# Fitting a nanobody to a YbaB/EbfC protein

A helical surface poses an awkward chemical problem when greasy side chains lie among glutamines and charged residues. A binder has to cover the greasy parts without leaving the polar ones stranded, cut off from both water and hydrogen-bond partners. Here that surface belongs to a nucleoid-associated protein of the YbaB/EbfC family from Pseudonocardiaceae, and the binder is a 116-residue nanobody.

The target sequence: MSDPYQVPDMNALLEEVRAQTEQVQRIQRSVEQLEVKGYSRGNEVVATLRGDGRFTDINIDPDAVRRFPARELGEIVLEAVNNGLTKLGEASRAKFAPVIEAAGAAQQ

The starting nanobody: QLQLVESGGGLVQAGGSLRLSCTASGSLLLLGWFRQGPGKEREFVAVINALLGFTYYVDSVKGRFTISRDNAKNTLYLQMNSLKSEDTAVYYCAALRPSDPQYWYWGKGTRVTVSS

This is the structural model for those sequences.
């Protein structure tokens, strides 16, 4: 808390800076830790992606490989990819919303 | 240093449109528009994530305002359609840098007046 050597404003300023930095860094780490799955409409394909936007897996139901021509299977993969990107966007937005709203309300 | 320069404000009749612009370069995390109306606190309007492009709007502008970014020109835009008198405010471009996450950078603001 306060420094008994009468540097109270300096310690309070340092703690405020640390708290603000930690809040944004915590949110950034939380976003980076996200793992999201996107699904095709028929659940034939599941795409997995991380919070940085990198896809790490595309899982295709073996029955879908046998049933669909390559072009049609590619469209089904796109459905899963786009669904995953939409969900990542929603999750990331939810995590940053408090920082954005606080900046407006605080009138910095 | 990050410099934010807004343009595009002005006087417009209700139902009209304006497009605001802001130049903002460098490594950015969030970019957006905030506004402060007469006698009100500043509120967020629209924000875009610099990396993934996700957008976030205050409810009162959803469907009417569109935020976008031209990365080649380092320019942030706010397309404002179907303007209402309650949209009258000074609009500020703002950005959050990952290197300075404790601090939002703010432009000088551009005035938007919507007459009925």
């Amino acid at each position: 808390m306060s420094d008994p050597y009468q540097v109270p404003d300096m310690n309070a300023l340092l703690e405020e800076v640390r708290a603000q930095t930690e809040q944004v860094q915590r949110i950034q780490r939380s976003v980076e830790q996200l793992e999201v799955k996107g699904y095709s409409r028929g659940n034939e394909v599941v795409a997995t992606l991380r919070g940085d936007g990198r896809f790490t897996d595309i899982n295709i139901d073996p029955d879908a490989v046998r049933r669909f021509p390559a072009r049609e299977l590619g469209e089904i993969v796109l459905e899963a990819v786009n669904n995953g990107l939409t969900k990542l966007g929603e999750a990331s937005r939810a995590k940053f919303a408090p920082v954005i709203e606080a900046a407006g309300a605080a009138q910095q | 240093q990050l410099q934010l320069v807004e343009s595009g404000g002005g006087l417009v009749q209700a139902g009209g449109s304006l497009r605001l612009s802001c130049t903002a370069s460098g490594s950015l995390l969030l970019l957006g528009w905030f506004r402060q109306g007469p006698g009100k606190e500043r509120e967020f309007v629209a924000v875009i994530n610099a990396l993934l492009g996700f957008t976030y709007y205050v409810d009162s502008v959803k469907g009417r305002f569109t935020i976008s970014r031209d990365n080649a020109k380092n320019t942030l835009y706010l397309q404002m359609n179907s303007l209402k008198s309650e949209d009258t405010a000074v609009y500020y471009c703002a950005a959050l840098r990952p290197s300075d996450p404790q601090y939002w950078y703010w432009g000088k603001g551009t005035r938007v007046t919507v007459s009925s």

Residues are numbered sequentially along each chain, with no antibody numbering scheme. Each round mutates the parent, meaning the best design so far, and is judged against it. All structures and changes in binding are computed, and none is measured.

## Where the loops meet the helices

Is the interaction with the target likely to be reinforced by F54->V + D100->P? Yes, likely much reinforced, and this pair of mutations makes the new parent. Binder D100 has no lasting contact, whereas proline rests against target T21 and Q25. Backbone hydrogen bonds also appear, from binder P98 to target Q28 and binder Q102 to target T21, perhaps because proline stiffens the loop.

At binder position 54, phenylalanine covers target L88, G89 and S92, while valine meets G89 and R93. Binder Y56 loses its hydrogen bond to target E101, and binder P101 leaves target V24. This round alone cannot divide the credit between the mutations.

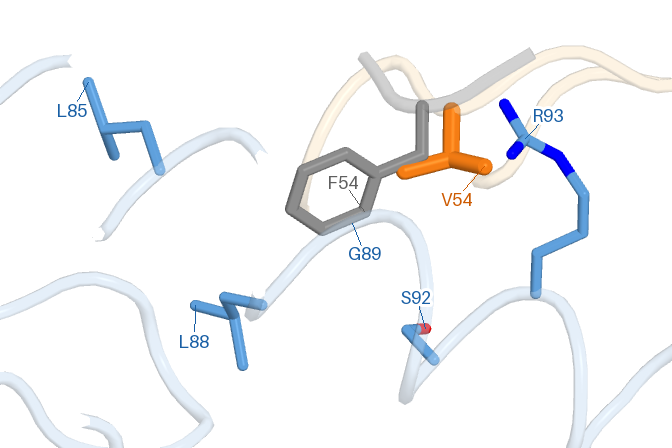
F54->V beside target L85, L88, G89, S92 and R93, with the old side chain gray, the new one orange and target residues blue. Only one of the repeated predictions is pictured each time, with dashes for its possible hydrogen bonds; the discussion ignores those that don't recur across predictions.

Weaker or stronger: the binder with L29->F? Weaker, by prediction, so leucine stays. It lies against target Q28 and F96, while phenylalanine keeps Q28 but trades F96 for V24. Binder L30 also loses target I100, although binder W104 gains a backbone hydrogen bond to target Q20. The bulkier ring seems to loosen the hold on the target's hydrophobic patch.

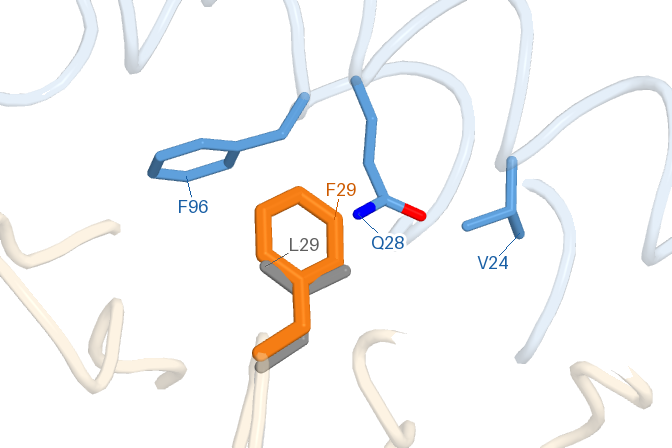
L29->F with target V24, Q28 and F96.

Good or bad for binding: N49->F + P98->S? Neither, in the prediction, and the parent stands. Binder N49 only grazes target S92 and F96, while phenylalanine settles against both, plus R93 and I100. Binder S98 preserves the backbone hydrogen bond to target Q28. Binder Y56 and W104 gain hydrogen bonds to target E101 and Q20 respectively, but binder L30 loses target F96. Extra contact does not necessarily make a better design.

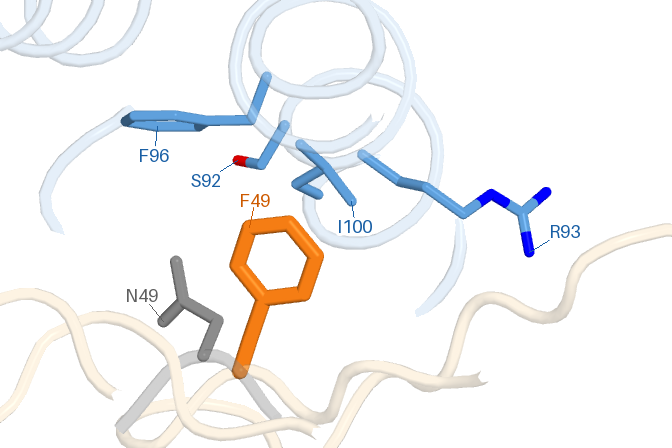
N49->F with target S92, R93, F96 and I100.

Is T55->R + P101->H likely to reinforce the interaction? No, it is likely to undermine it severely. In the parent, binder T55 makes a backbone hydrogen bond to target R93, and binder P101 brushes target V17 and T21. The variant cannot be placed reliably, so its contacts are unknown. Positive charge near the target's arginine could be responsible, as could the loss of a loop-shaping proline.

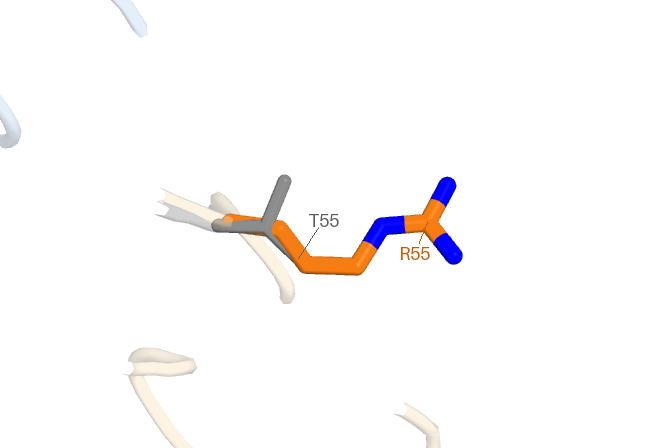
T55->R laid onto the parent's pose, with no target residue close enough to draw.

Does P100->S leave the binder weaker or stronger? Much weaker, according to the prediction. Proline's contacts with target T21 and Q25 vanish, and serine finds no steady partner. The backbone hydrogen bonds from binder P98 and Q102 go too, and target V24 exchanges binder L96 for binder P101. This single mutation suggests that proline organizes the surrounding loop, and that it contributed to the first round's gain.

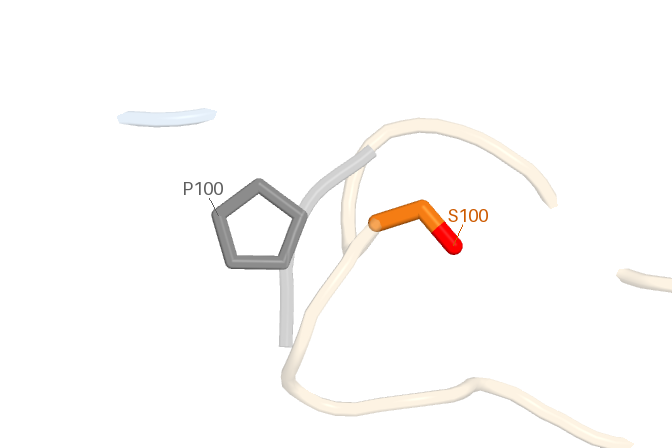
P100->S with the parent laid onto the new pose and no target residue close enough to draw.

## Along the nanobody's long third loop

Is W104->Q good or bad for binding? Very bad, the prediction says. Binder W104 lies against target V99 and A103, small nonpolar side chains that a broad ring can shield from water. Glutamine is smaller and much more polar, so it probably cannot supply that cover. No dependable bound arrangement emerges for the variant.

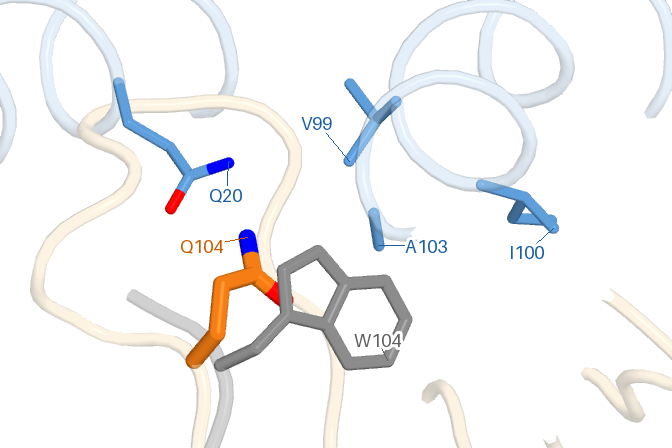
W104->Q laid onto the parent's pose, with target Q20, V99, I100 and A103.

Is the interaction likely to be reinforced by L96->I + W104->V? No, likely greatly undermined. The parent uses L96 to touch target V24 and W104 to cover target V99 and A103, while the variant's placement is uncertain. Both replacements are hydrophobic, so greasiness alone appears insufficient. Valine lacks tryptophan's reach and isoleucine branches closer to the backbone than leucine, but their effects cannot be separated here.

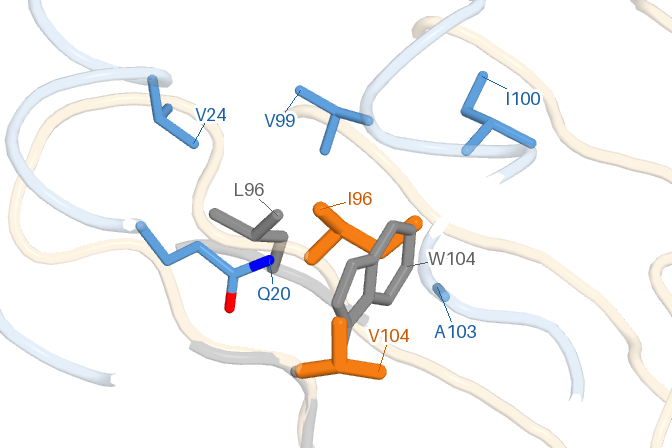
L96->I + W104->V laid onto the parent's pose, with target Q20, V24, V99, I100 and A103.

Weaker or stronger: the nanobody carrying Q102->L? Far weaker, as modelled. Binder Q102 nestles against target T21 and V24, makes a backbone hydrogen bond to T21 and also hydrogen-bonds to Q28. Leucine offers similar bulk without the amide, and the variant has no trustworthy position on the target. The likely lesson is that this glutamine-rich stretch of helix needs a polar partner.

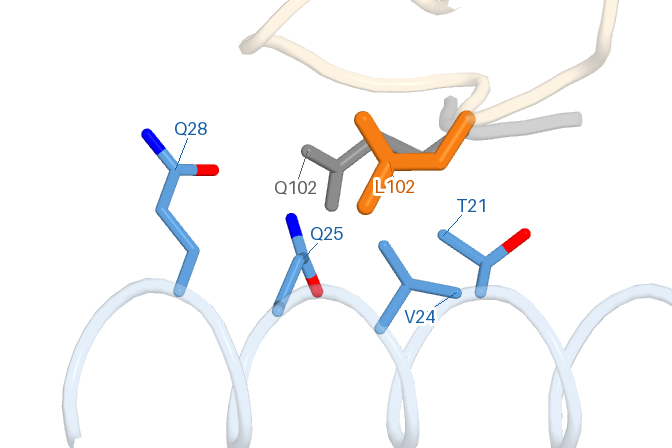
Q102->L with target T21, V24, Q25 and Q28.

Good or bad for binding: V54->P + P100->A? Predicted to be very bad. The parent's V54 meets target G89 and R93, and its P100 meets target T21 and Q25, but the new contacts cannot be established. Losing P100 is already costly when serine replaces it, and a proline at binder position 54 might also distort that loop.

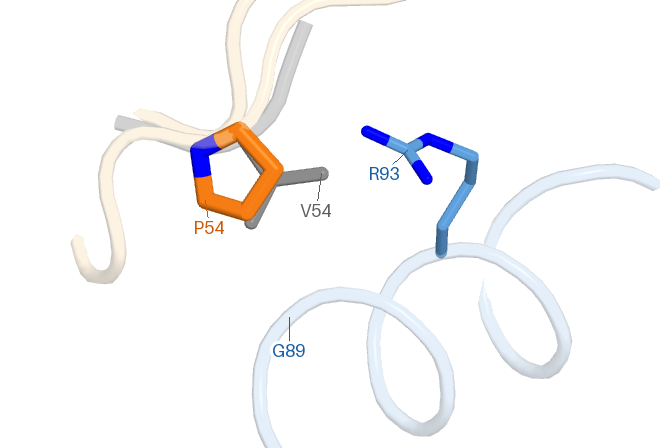
V54->P laid onto the parent's pose, with target G89 and R93.

Is W104->Y likely to reinforce the hold on the target? No, it is likely to undermine it badly. Tyrosine keeps an aromatic ring where tryptophan covers target V99 and A103, yet no convincing complex results. With glutamine also faring poorly, this position seems to need the size and shape of tryptophan's fused rings.

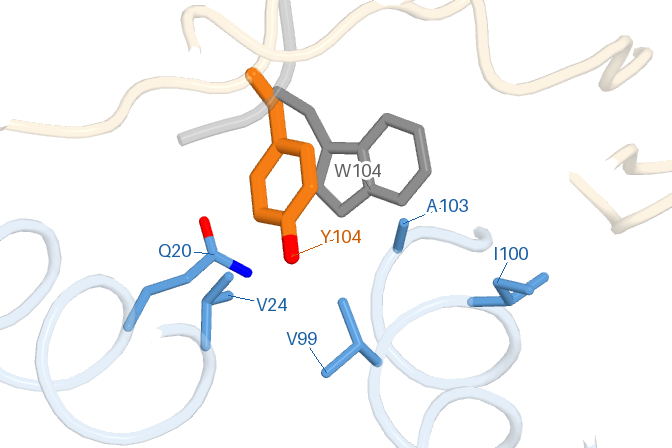
W104->Y laid onto the parent's pose, with target Q20, V24, V99, I100 and A103.

## The leucines facing target F96

Is the binder weaker or stronger with L30->I + Q102->S? It is expected to be much weaker. In the parent, L30 sits against target F96 and I100, and Q102 reaches target Q28 with a hydrogen bond. Where the variant would sit is unclear. Serine is polar but may be too short, and isoleucine may fit differently from leucine, so either mutation could be responsible.

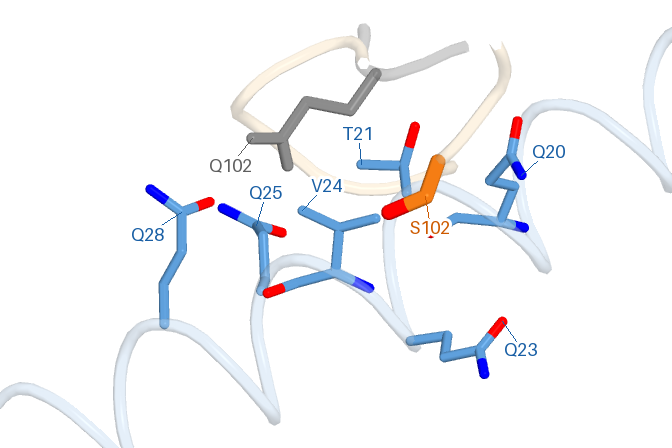
Q102->S laid onto the parent's pose, with target Q20, T21, Q23, V24, Q25 and Q28.

Is L30->V good or bad for binding? Very bad, as computed. Valine is nonpolar too, but being a carbon shorter it may fail to span target F96 and I100 as leucine does. That remains an inference, since the variant yields no reliable structure of the complex.

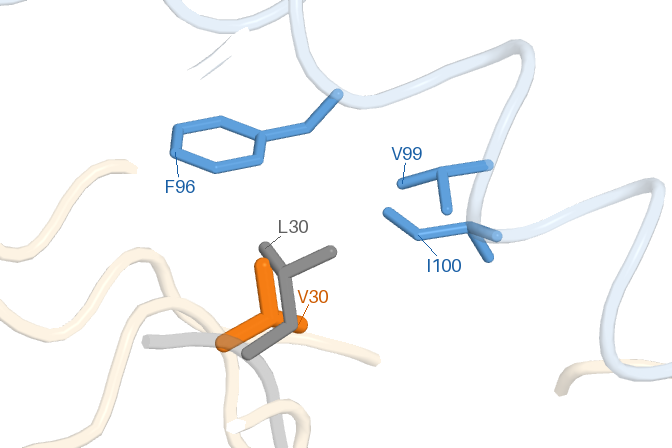
L30->V with target F96, V99 and I100.

Is the interaction likely to be reinforced by L30->Y? No, likely sharply undermined. Leucine's fit against target F96 and I100 again gives way to an uncertain placement. Tyrosine may crowd the site or bury its hydroxyl without a partner. Since both a smaller and a larger side chain do badly, the position appears to select for shape.

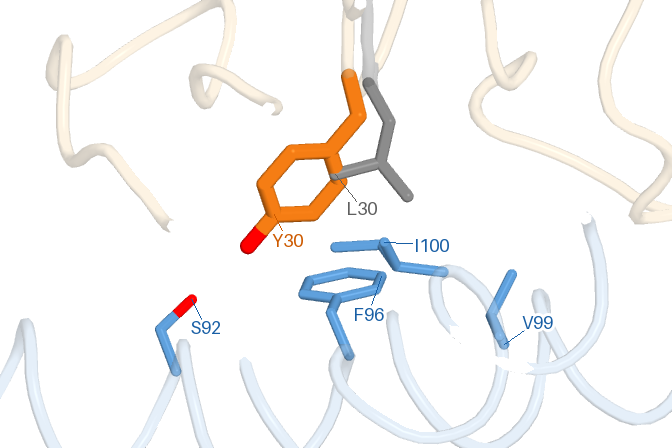
L30->Y laid onto the parent's pose, with target S92, F96, V99 and I100.

Weaker or stronger: the binder with L29->Y + L52->V? Far weaker, in the prediction. Binder L29 normally touches target Q28 and F96, and binder L52 touches target L88, but the variant's contacts are unresolved. Trouble with a ring at position 29 would agree with the earlier phenylalanine result, though shortening L52 could matter as well.

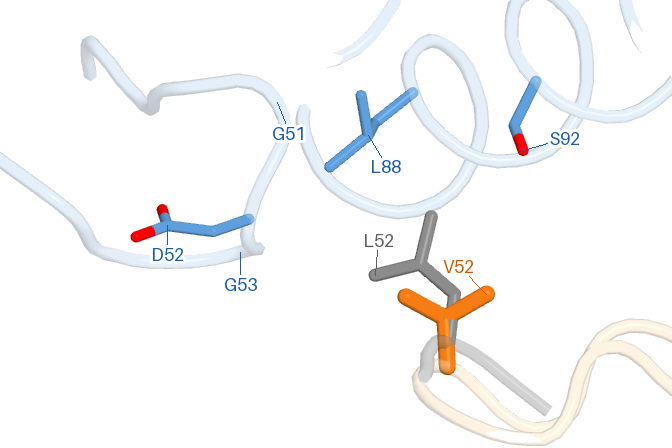
L52->V laid onto the parent's pose, with target G51, D52, G53, L88 and S92.

## The target helix from L88 to I100

Good or bad for binding: L52->M + V54->S? Very bad, by prediction. Methionine gives up leucine's contact with target L88 and only skims target V31, G51 and S92. Serine keeps valine's contact with target G89 but loses R93. Both changes thin the packing along this helix, which plausibly explains the drop. The parent is still the design from the first round.

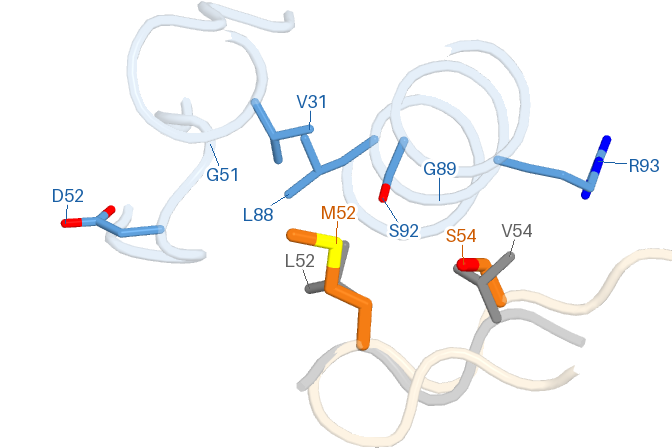
L52->M + V54->S with target V31, G51, D52, L88, G89, S92 and R93.

Is the interaction likely to be reinforced by L31->V + V54->F? Yes, likely reinforced, and both mutations pass into the new parent. The restored phenylalanine keeps valine's contacts with target G89 and R93 and adds S92 and F96, while binder Y56 regains its hydrogen bond to target E101. Binder position 31 has no steady target contact before or after, though an indirect effect is possible. The result hints that the first round's gain owed little to removing F54.

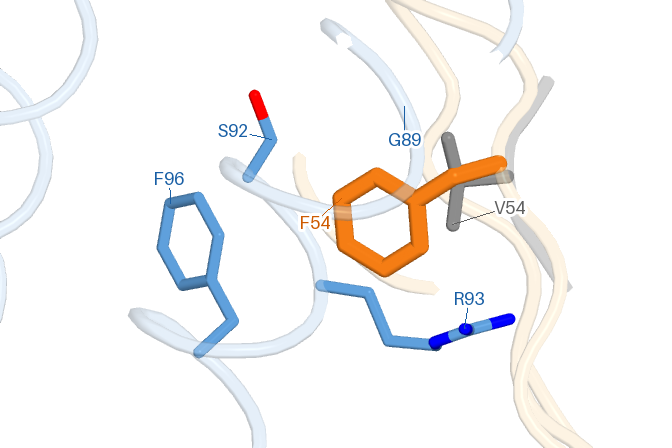
V54->F with target G89, S92, R93 and F96.

Does F54->W make the binder weaker or stronger? Stronger, as modelled, and this becomes the parent. Tryptophan retains the contacts with target G89, S92, R93 and F96, extends to I100 and hydrogen-bonds to S92. The target's small glycine and serine probably leave room for a broad ring, and tryptophan brings an NH donor that phenylalanine lacks.

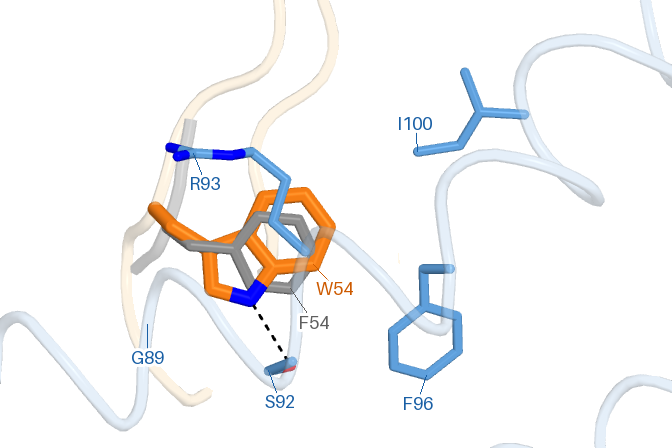
F54->W with target G89, S92, R93, F96 and I100.

Is L30->Y + P100->L good or bad for binding? It is predicted to be very bad, so neither mutation is kept. The parent's L30 covers target F96 and I100 and its P100 meets target T21 and Q25, whereas the variant cannot be positioned with any certainty. This fits earlier rounds, in which tyrosine at 30 and the loss of proline at 100 are each damaging alone.

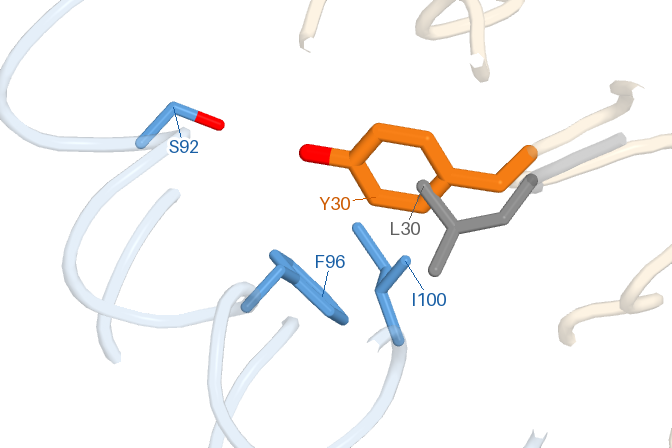
L30->Y with target S92, F96 and I100.

## The interface as a whole

The best design carries L31->V + F54->W + D100->P relative to the start. It is predicted to bind far better than the starting nanobody, and its interface is modelled with confidence.

Its sequence: QLQLVESGGGLVQAGGSLRLSCTASGSLLLVGWFRQGPGKEREFVAVINALLGWTYYVDSVKGRFTISRDNAKNTLYLQMNSLKSEDTAVYYCAALRPSPPQYWYWGKGTRVTVSS

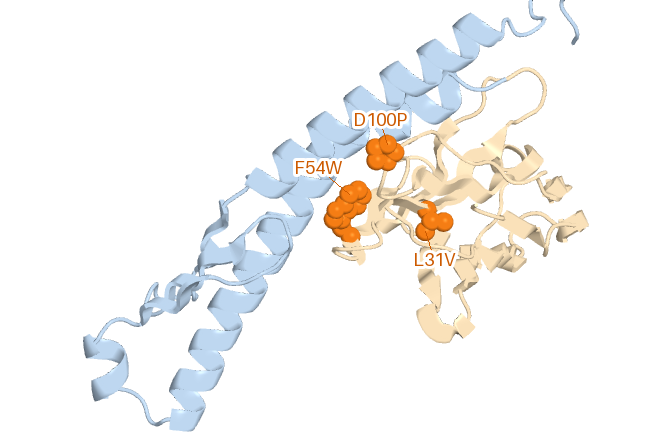
The whole final complex, with the target pale blue, the binder pale orange and the side chains that differ from the start as orange spheres.

Along the target helix from L88 to A103, the predictions favor closely fitted hydrophobic cover. That means binder tryptophan at 54, over target G89 and S92, another at 104, against target V99, I100 and A103, and leucines at binder positions 29 and 30 around target F96. Binder L52 covers target L88, though it is never tested alone. Binder F34, F44, V47 and Y56 extend this face without being tested at all.

Along the target helix from T21 to Q28, the predictions favor a loop that appears to be held in shape for hydrogen bonding, with binder proline at 100 and glutamine at 102. The changes to avoid in the binder are replacing either of those, shrinking W104, putting a ring at 29 and resizing L30. At these positions, even a chemically similar side chain can carry a large predicted cost.